Mutating a minibinder against antibiotic biosynthesis monooxygenase from Epibacterium ulvae

Target sequence: MTSAPDIRIFLTGYIDIPETLYATVMAALPTHVALTRAERGCLTFEVSEDNAVSGRLRVFEIFKDQTAFDAHQLRTQQSQWYQITREIPRHFQTAVGHPPETR

Starting binder, 84 residues: NPYSAENLAEAFNNGNPAALADAYKVYEAQAEGDDAALDRLREIFLETFAQVQEASGIEDREERVERMRELIAEMLERFREVLQ

This is the structural model for those sequences.
């Protein structure tokens, strides 16, 4: 019997934090990570500082399906994290069933 | 047990609130397939997280960590009650 298709949602990418916001963003990050990991259907949520690019946070996320990912996007838009980071451009890619290809 | 109330309170106080979420995910996994239990566990976790975060404003370190420990211990007991 064939297995069911992998419907997980993968997100990878980064944001570049302006120097003027760095301390504020980094203070808010641990709470954002904790609350995201507690969301239903969040399988992985990793944020780390880029080793080579100063001020860059790299993200790697896995959600069980599109419904979980959409709920995450909605909660994020209503969060303190979003209020702090809303003007910072996102360089994100998504894919279904596998990590996005690096550009 | 790395997810004792004592260890989680210290982790939270040291800037790692995600440790609390990691502990919650262990209990969440035990409720797989039970939507009512999953909803209840998440509700308890979010309530406790807000309380522990408020406790981070206590100036005295020993008082702060003890309060966090109490809140987390209560959360863990409530989790066990849900899973019975």
């Amino acid at each position: 019997m064939t297995s069911a298709p992998d419907i997980r949602i993968f997100l990878t990418g980064y944001i570049d934090i302006p120097e003027t916001l760095y301390a504020t963003v980094m203070a808010a990050l641990p709470t954002h990570v904790a609350l995201t990991r507690a969301e239903r259907g969040c399988l992985t949520f990793e944020v780390s500082e880029d080793n080579a690019v100063s001020g860059r946070l790299r993200v790697f996320e896995i959600f069980k399906d599109q419904t979980a990912f959409d709920a995450h996007q909605l909660r994020t838009q209503q969060s303190q994290w979003y209020q702090i980071t809303r003007e910072i451009p996102r360089h994100f890619q998504t894919a279904v069933g596998h990590p996005p290809e690096t550009r | 047990n790395p997810y004792s109330a004592e260890n989680l309170a210290e982790a939270f106080n040291n800037g790692n609130p995600a440790a609390l979420a990691d502990a919650y995910k262990v209990y969440e996994a035990q409720a797989e397939g039970d939507d009512a239990a999953l909803d209840r566990l998440r509700e308890i976790f979010l309530e406790t997280f807000a309380q522990v975060q408020e406790a981070s404003g206590i100036e005295d370190r020993e008082e702060r960590v003890e309060r966090m420990r109490e809140l987390i211990a209560e959360m863990l007991e409530r989790f066990r009650e849900v899973l019975q």

Every structure and effect described here was computed, and none has been confirmed by experiment.

1. The first mutant was L46I/Q53L, both in the binder's third helix. Leu46 had grazed the target's Leu35, and Gln53 had hydrogen-bonded to the target's Thr31. As a result of the pair, predicted affinity was lost relative to the starting design, which remained the incumbent. The mutant could not be placed reliably on the target. Leucine cannot replace glutamine's side-chain hydrogen bond, and isoleucine suits a helix less well than leucine, so either mutation could have contributed.

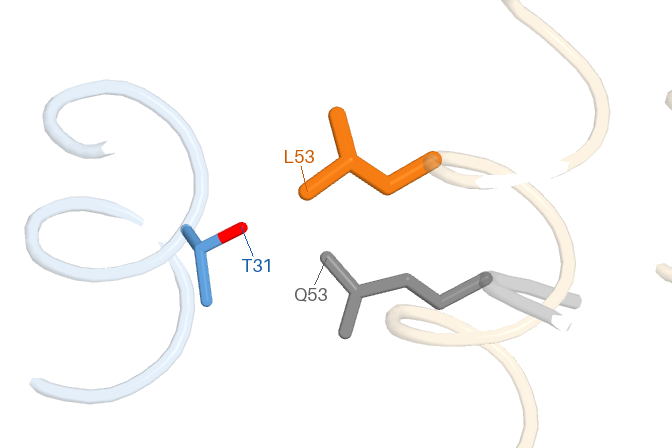
Q53L beside the target's Thr31, with the old side chain in gray, the new one in orange and target residues in blue. Only one of the repeated predictions is pictured each time, with dashes for its possible hydrogen bonds; some don't hold up in repeat predictions, and the text doesn't count them.

2. D35S/F49L also changed the third helix. Asp35 had held the target's Arg40 through a salt bridge and a backbone hydrogen bond, while Phe49 lay against the target's Thr31, Ala34 and Leu35. After these mutations, predicted affinity was far lower, and no trustworthy binding position emerged. The likely costs were a missing negative charge and less nonpolar surface against the target's helix, in unknown proportions.

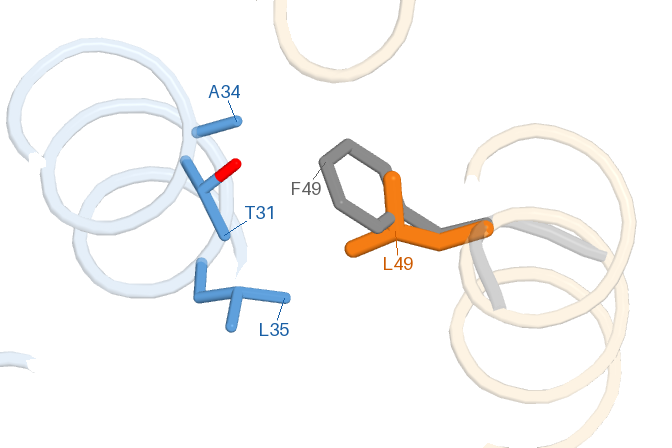
F49L with the target's Thr31, Ala34 and Leu35, the mutant overlaid on the earlier design's pose.

3. A21L/L46Q replaced Ala21, which rested on the target's Ala34 from the binder's second helix, and Leu46, with its faint contact to the target's Leu35. With both made, recognition was predicted to deteriorate sharply. The docking was uncertain. Two alanines in contact leave little room, so leucine may have crowded the interface, though a polar glutamine at 46 could also have upset the packing.

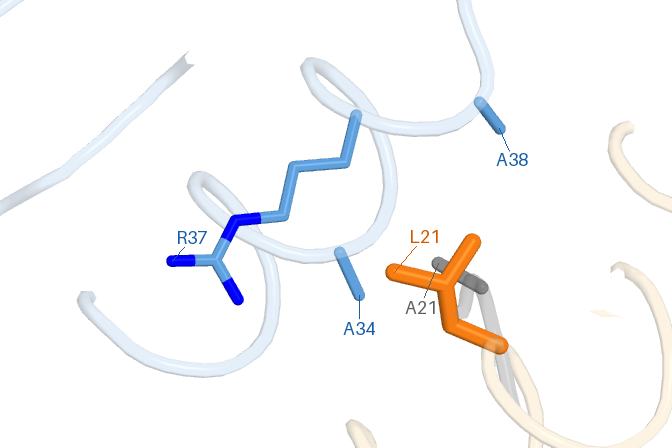
A21L near the target's Ala34, Arg37 and Ala38.

4. In K25A/F45L, the outgoing Lys25 of the second helix had hydrogen-bonded to the backbone of the target's Arg37 and Cys42, and Phe45 of the third had covered the target's Ala38. This variant was modelled as a far weaker binder than the incumbent, with no dependable placement. Alanine has neither lysine's reach nor its amino group, and leucine is smaller than phenylalanine, so both helices probably gave up some hold.

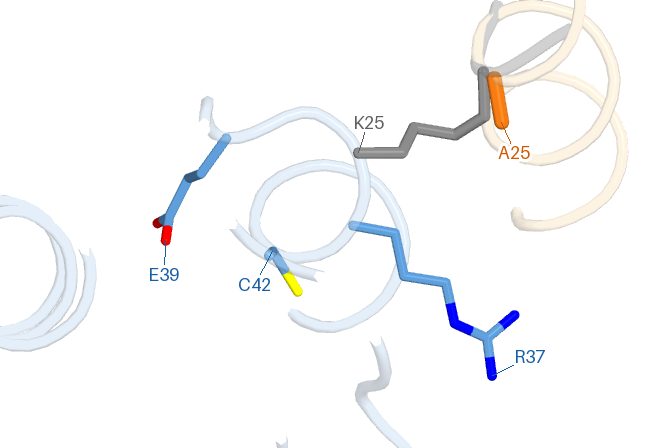
K25A with the target's Arg37, Glu39 and Cys42, the mutant overlaid on the earlier design's pose.

5. A21G/F45L trimmed the two binder side chains that met the target's Ala34 and Ala38, respectively. The prediction marked the pair as strongly affinity-reducing, and again the complex was poorly defined. Glycine removes a methyl group and tends to loosen helices, but with F45L present too, it could not be blamed alone.

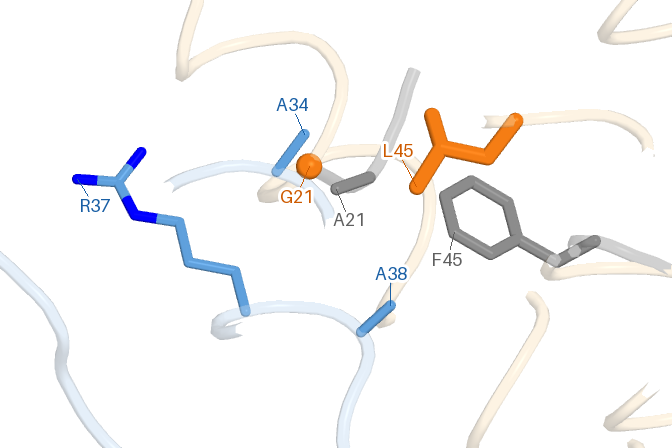
A21G and F45L around the target's Ala34, Arg37 and Ala38.

6. K25Y/R42K altered two binder residues that hydrogen-bonded to the target's backbone: Lys25 at Arg37 and Cys42, and Arg42, in the third helix, at Ala38. Predicted affinity worsened greatly, leaving no credible arrangement to inspect. A rigid, neutral tyrosine seemed a poor substitute for a flexible lysine reaching toward backbone oxygens, although shortening the side chain at 42 may have mattered as well.

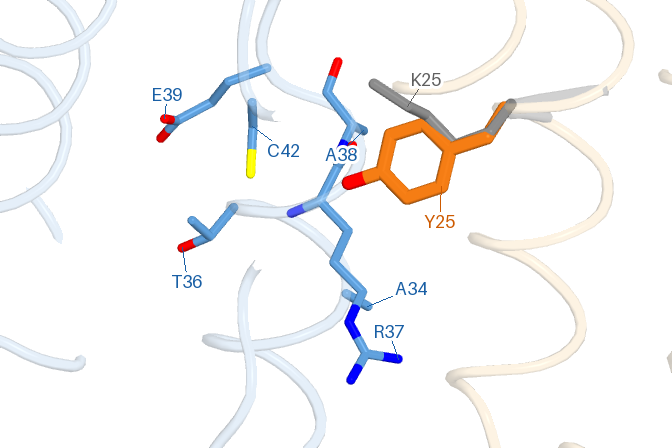
K25Y with the target's Ala34, Thr36, Arg37, Ala38, Glu39 and Cys42, the mutant overlaid on the earlier design's pose.

7. E28R/L38E changed Glu28, which skimmed the target's Ala38, Glu39 and Arg40 from the second helix, and Leu38, which leaned on that same Arg40 from the third. As a result, predicted affinity was gained, and this mutant became the incumbent. Arg28 hydrogen-bonded to the backbone of the target's Ala38, and Glu38 formed a salt bridge with Arg40. The binder's Pro17 picked up the target's Ala34, while Asp35 lost its bonds to Arg40 and Lys25 its bond to the target's Cys42. An acid plausibly suited this loop arginine better than leucine had, but the two mutations were not separated.

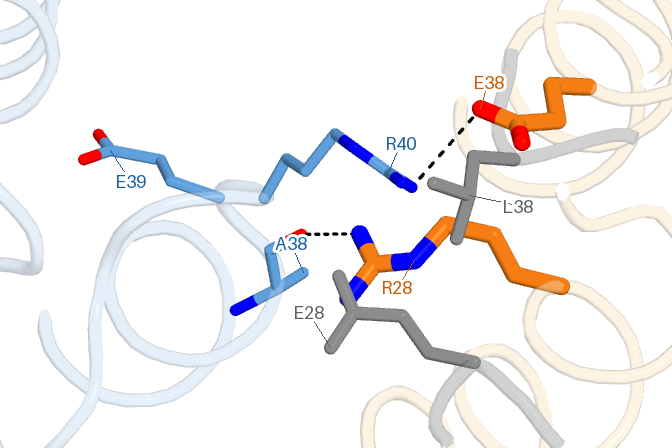
E28R and L38E beside the target's Ala38, Glu39 and Arg40.

8. K25D/E38W replaced Lys25, by then only lightly touching the target's Arg37 and Ala38, and Glu38, the new partner of the target's Arg40. After the double change, computed affinity was much lower, and the binder's position was unclear. Tryptophan can stack on arginine but cannot form a salt bridge, and aspartate reversed the charge at 25. Either could have been costly.

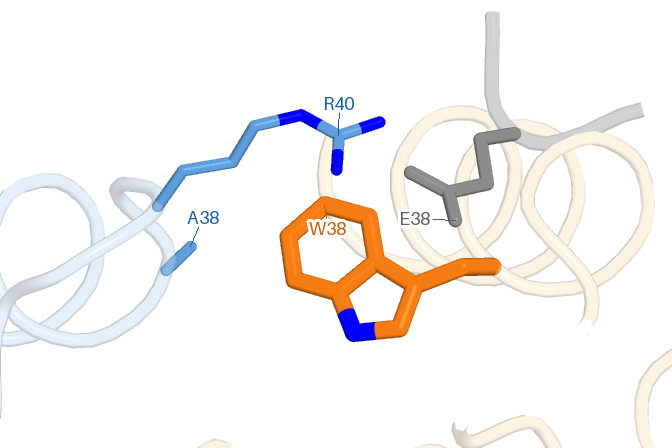
E38W near the target's Ala38 and Arg40.

9. R42Y stood alone, at a binder position where arginine no longer kept any regular contact with the target. With it, recognition was predicted to improve greatly, and the mutation joined the incumbent. Tyr42 only brushed the target's Ala38, Glu39 and Arg75, while the binder's Asp35 regained its salt bridge to Arg40. Such light contacts did not explain so large a gain. Removing a positive charge near the target's arginines may have helped.

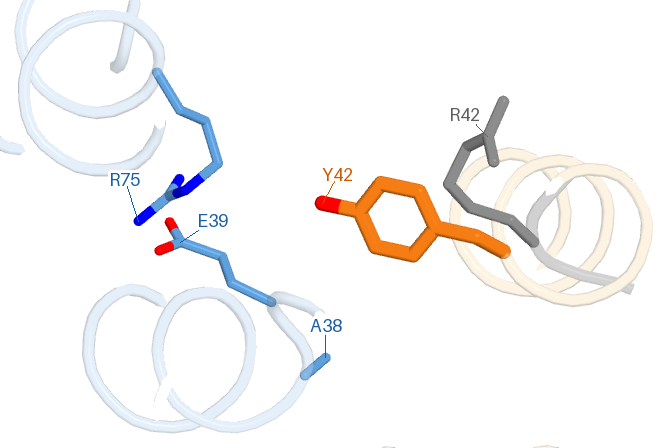
R42Y with the target's Ala38, Glu39 and Arg75.

10. N13D put a negative charge in the binder's first helix, where Asn13 had no lasting contact with the target. The variant was predicted to bind about as well as the incumbent and was not kept. Asp13 found no partner either, as might be expected for a similarly sized side chain away from the interface.

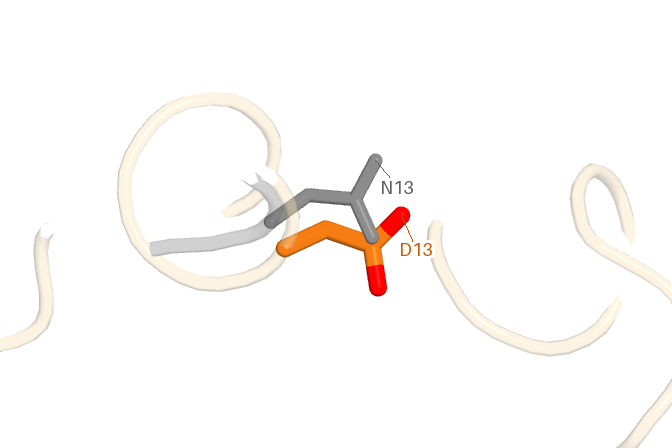
N13D, with no target residue near enough to be drawn.

11. R28E/V52A restored the original glutamate at 28 and shortened Val52 in the third helix. Arg28 had been hydrogen-bonding to the backbone of the target's Ala38 and Glu39 and lying against Arg40, whereas Val52 had no steady partner on the target. The pair was computed to be affinity-enhancing and gave the next incumbent. Glu28 merely grazed Arg40, and Ala52 stayed out of contact. However, the binder's Ala21 and Lys25 now pressed on the target's Ala38, and Asp22 formed a salt bridge with the target's Arg37. The second helix seemed to have seated better, though this mutant alone could not say which mutation was responsible.

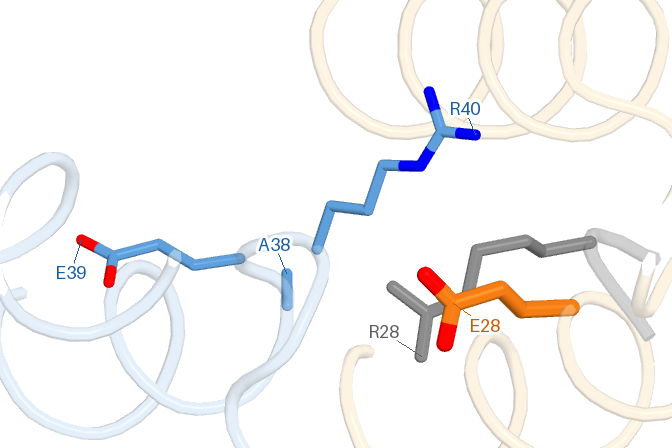
R28E beside the target's Ala38, Glu39 and Arg40.

12. D35N/D39Q swapped two third-helix acids, both salt-bridged to the target's Arg40, for neutral amides. Predicted affinity was roughly maintained, and the incumbent stayed. Asn35 and Gln39 each hydrogen-bonded to Arg40, and the binder's Tyr42 settled against the target's Glu39 and Arg40. With the binder's Glu38 still supplying a negative charge, hydrogen bonds apparently sufficed at these two positions.

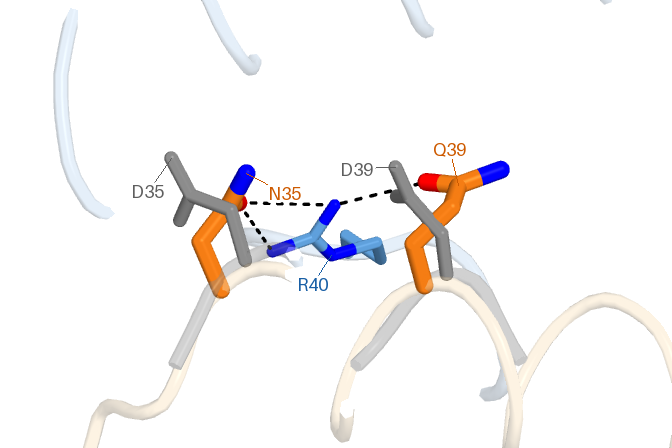
D35N and D39Q around the target's Arg40.

13. F45L was next made by itself, removing the ring that covered the target's Ala38. As a result, predicted affinity was lost. Leu45 met the target's Leu35 instead, and the binder's Tyr42 gained contact with the target's Glu39 and hydrogen bonds to its Arg75 and Leu35 backbone. Meanwhile the binder's Pro17 and Ala18 came off the target's Ala34, and Ala21 came off Ala38. The smaller side chain seemed to shift the binder at the expense of close packing along the second helix.

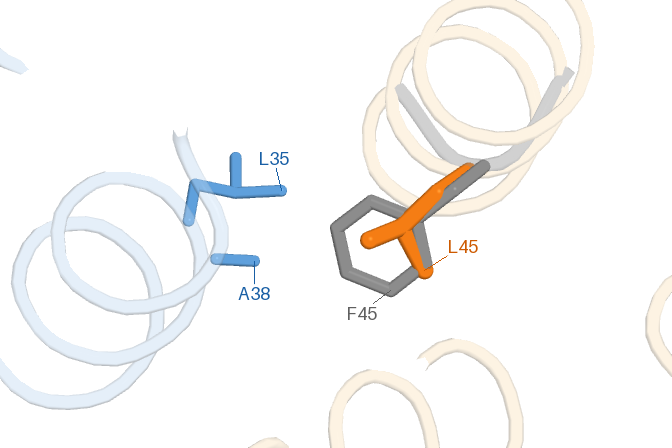
F45L with the target's Leu35 and Ala38, the old binder overlaid on the new pose.

14. P17A/Y42F changed Pro17, which sat on the target's Pro30 and Ala34 from the second helix, and Tyr42, which by now rested on the target's Ala38. After both, modelled affinity was far lower. Ala17 kept only Pro30, while Phe42 still met Ala38. The binder's Ala18 lost the target's Ala34, and Ala21 and Lys25 lost Ala38. Proline's ring may have helped position the second helix, but the missing tyrosine hydroxyl could not be ruled out as a cause.

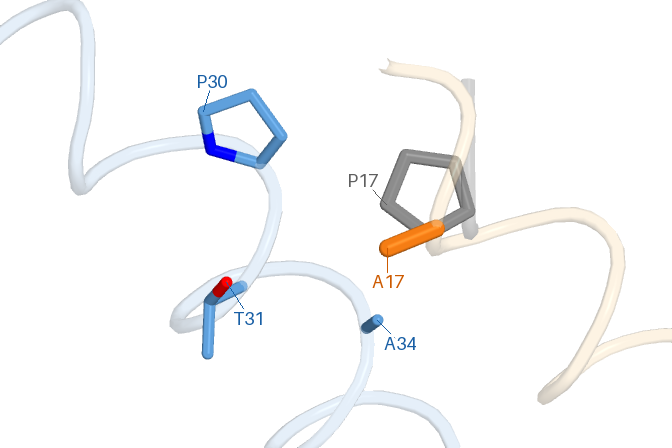
P17A near the target's Pro30, Thr31 and Ala34.

15. K25D, alone this time, replaced a lysine that lay across the target's Ala38 and hydrogen-bonded to the backbone of its Glu39 and Cys42. Recognition was predicted to deteriorate severely. Asp25 made no stable contact, and the binder's Ala18 and Ala21 lost the target's Ala34 and Ala38, respectively, although Tyr42 gained its Glu39. Backbone carbonyls need a hydrogen-bond donor, and a short, negative aspartate presumably offered neither that nor the reach.

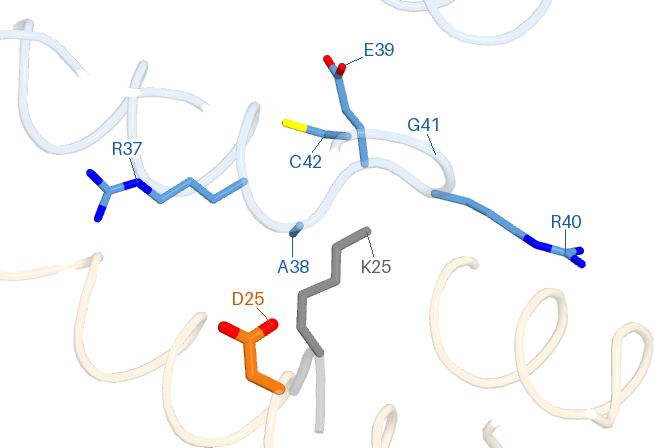
K25D with the target's Arg37, Ala38, Glu39, Arg40, Gly41 and Cys42.

16. K25H put a ring in place of the same lysine, with its hold on the target's Ala38 and the loop beyond. This variant was a weaker predicted binder than the incumbent, though the drop was smaller than with aspartate. His25 hydrogen-bonded to the backbone of the target's Arg37, and Tyr42 again touched the target's Glu39, but the binder's Ala21 left Ala38 and Asp22 lost its salt bridge to Arg37. Histidine could donate a hydrogen bond, yet appeared too short to reach the loop.

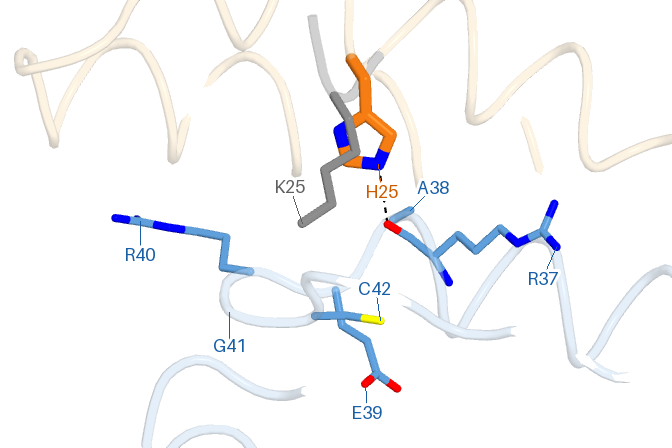
K25H with the target's Arg37, Ala38, Glu39, Arg40, Gly41 and Cys42.

17. F49E put an acid where the binder's phenylalanine spanned the target's Thr31, Ala34 and Leu35. The mutation was predicted to be strongly affinity-reducing, and the mutant could not be docked with any certainty. Burying a charge on this mostly nonpolar patch was probably costly. Since the mutant with leucine here had also fared badly, the ring's breadth may have mattered too.

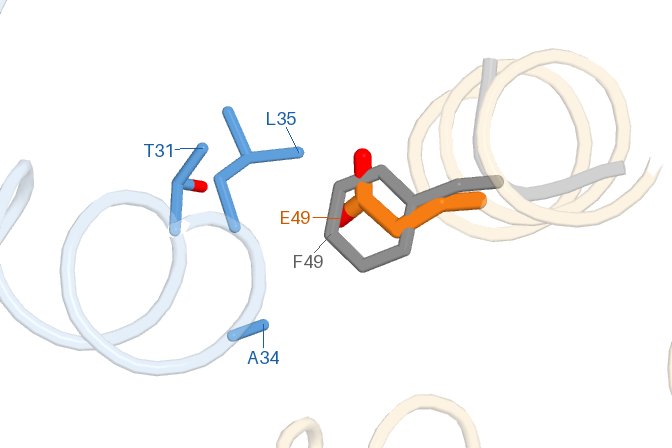
F49E against the target's Thr31, Ala34 and Leu35.

18. K25E/E28K exchanged the charges of two second-helix residues: Lys25, which engaged the target's Ala38, Glu39 and Cys42, and Glu28, which grazed its Arg40. Computed affinity worsened by a wide margin. Glu25 only skimmed the target's Arg37 and Ala38, while Lys28 hydrogen-bonded to the Arg40 backbone. The binder's Ala21 lost Ala38, and Asp22 lost its bridge to Arg37. A lysine one helical turn away apparently could not stand in for Lys25, and may have been unwelcome itself.

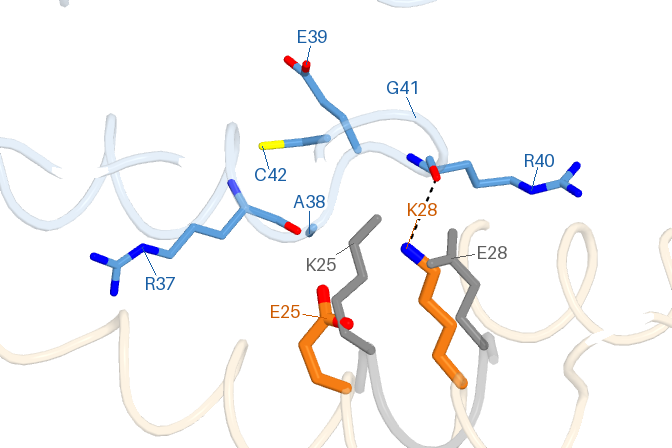
K25E and E28K with the target's Arg37, Ala38, Glu39, Arg40, Gly41 and Cys42.

19. E28R again replaced the glutamate that lightly touched the target's Arg40, now with Ala52 in place. As a result, predicted affinity was lost. Arg28 hydrogen-bonded to the backbone of the target's Ala38 and lay against Arg40, but the binder's Ala21 and Lys25 lost Ala38, and Asp22 lost its bridge to Arg37. These were the very contacts gained in mutant 11, which pointed to R28E as their source. Arginine seemed to make its own contacts by unseating its neighbors, and in hindsight L38E was the likelier benefit in mutant 7.

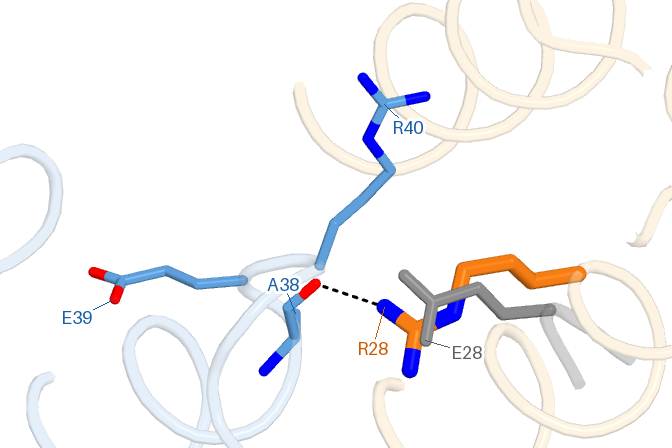
E28R beside the target's Ala38, Glu39 and Arg40.

The best design was mutant 11, which carried L38E/R42Y/V52A relative to the start. It had a confidently modelled interface and was predicted to bind far better than the starting binder.

Final sequence: NPYSAENLAEAFNNGNPAALADAYKVYEAQAEGDDAAEDRLYEIFLETFAQAQEASGIEDREERVERMRELIAEMLERFREVLQ

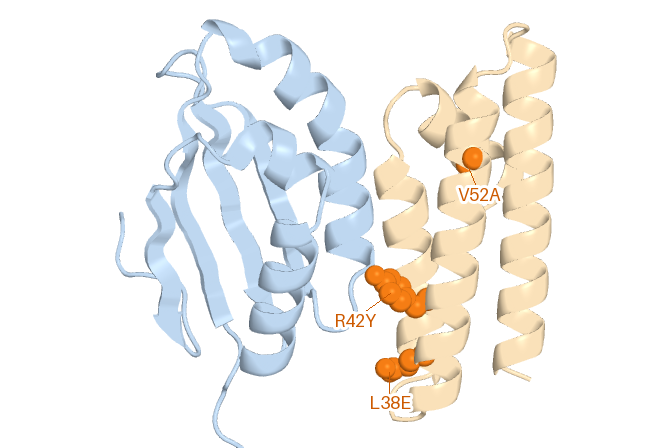
The whole final complex, with the target in pale blue, the binder in pale orange and the side chains that differ from the start as orange spheres.

The predictions favored two binder helices fitted closely over the target's helix from Pro30 to Ala38. On the binder's second helix, that meant a compact surface of Pro17, Ala18 and Ala21, with Tyr24 beside the target's Ala38 and Asp22 paired with its Arg37. Position 25 called for lysine, long and positive enough to cross Ala38 and reach the loop backbone. On the third helix, the predictions favored aromatic rings: Tyr42 and Phe45 over the target's Ala38, and Phe49 across its Thr31, Ala34 and Leu35. Gln53 added a hydrogen bond to Thr31, though its value was never tested alone.

The target's Arg40 was best met by Glu38 and polar partners at binder positions 35 and 39, where amides served about as well as acids. The changes to avoid, by these predictions, were an acid or histidine at 25, arginine at 28 or 42, leucine at 45 and an acid at 49. Resizing Ala21 also looked risky, although it was only tried alongside other mutations.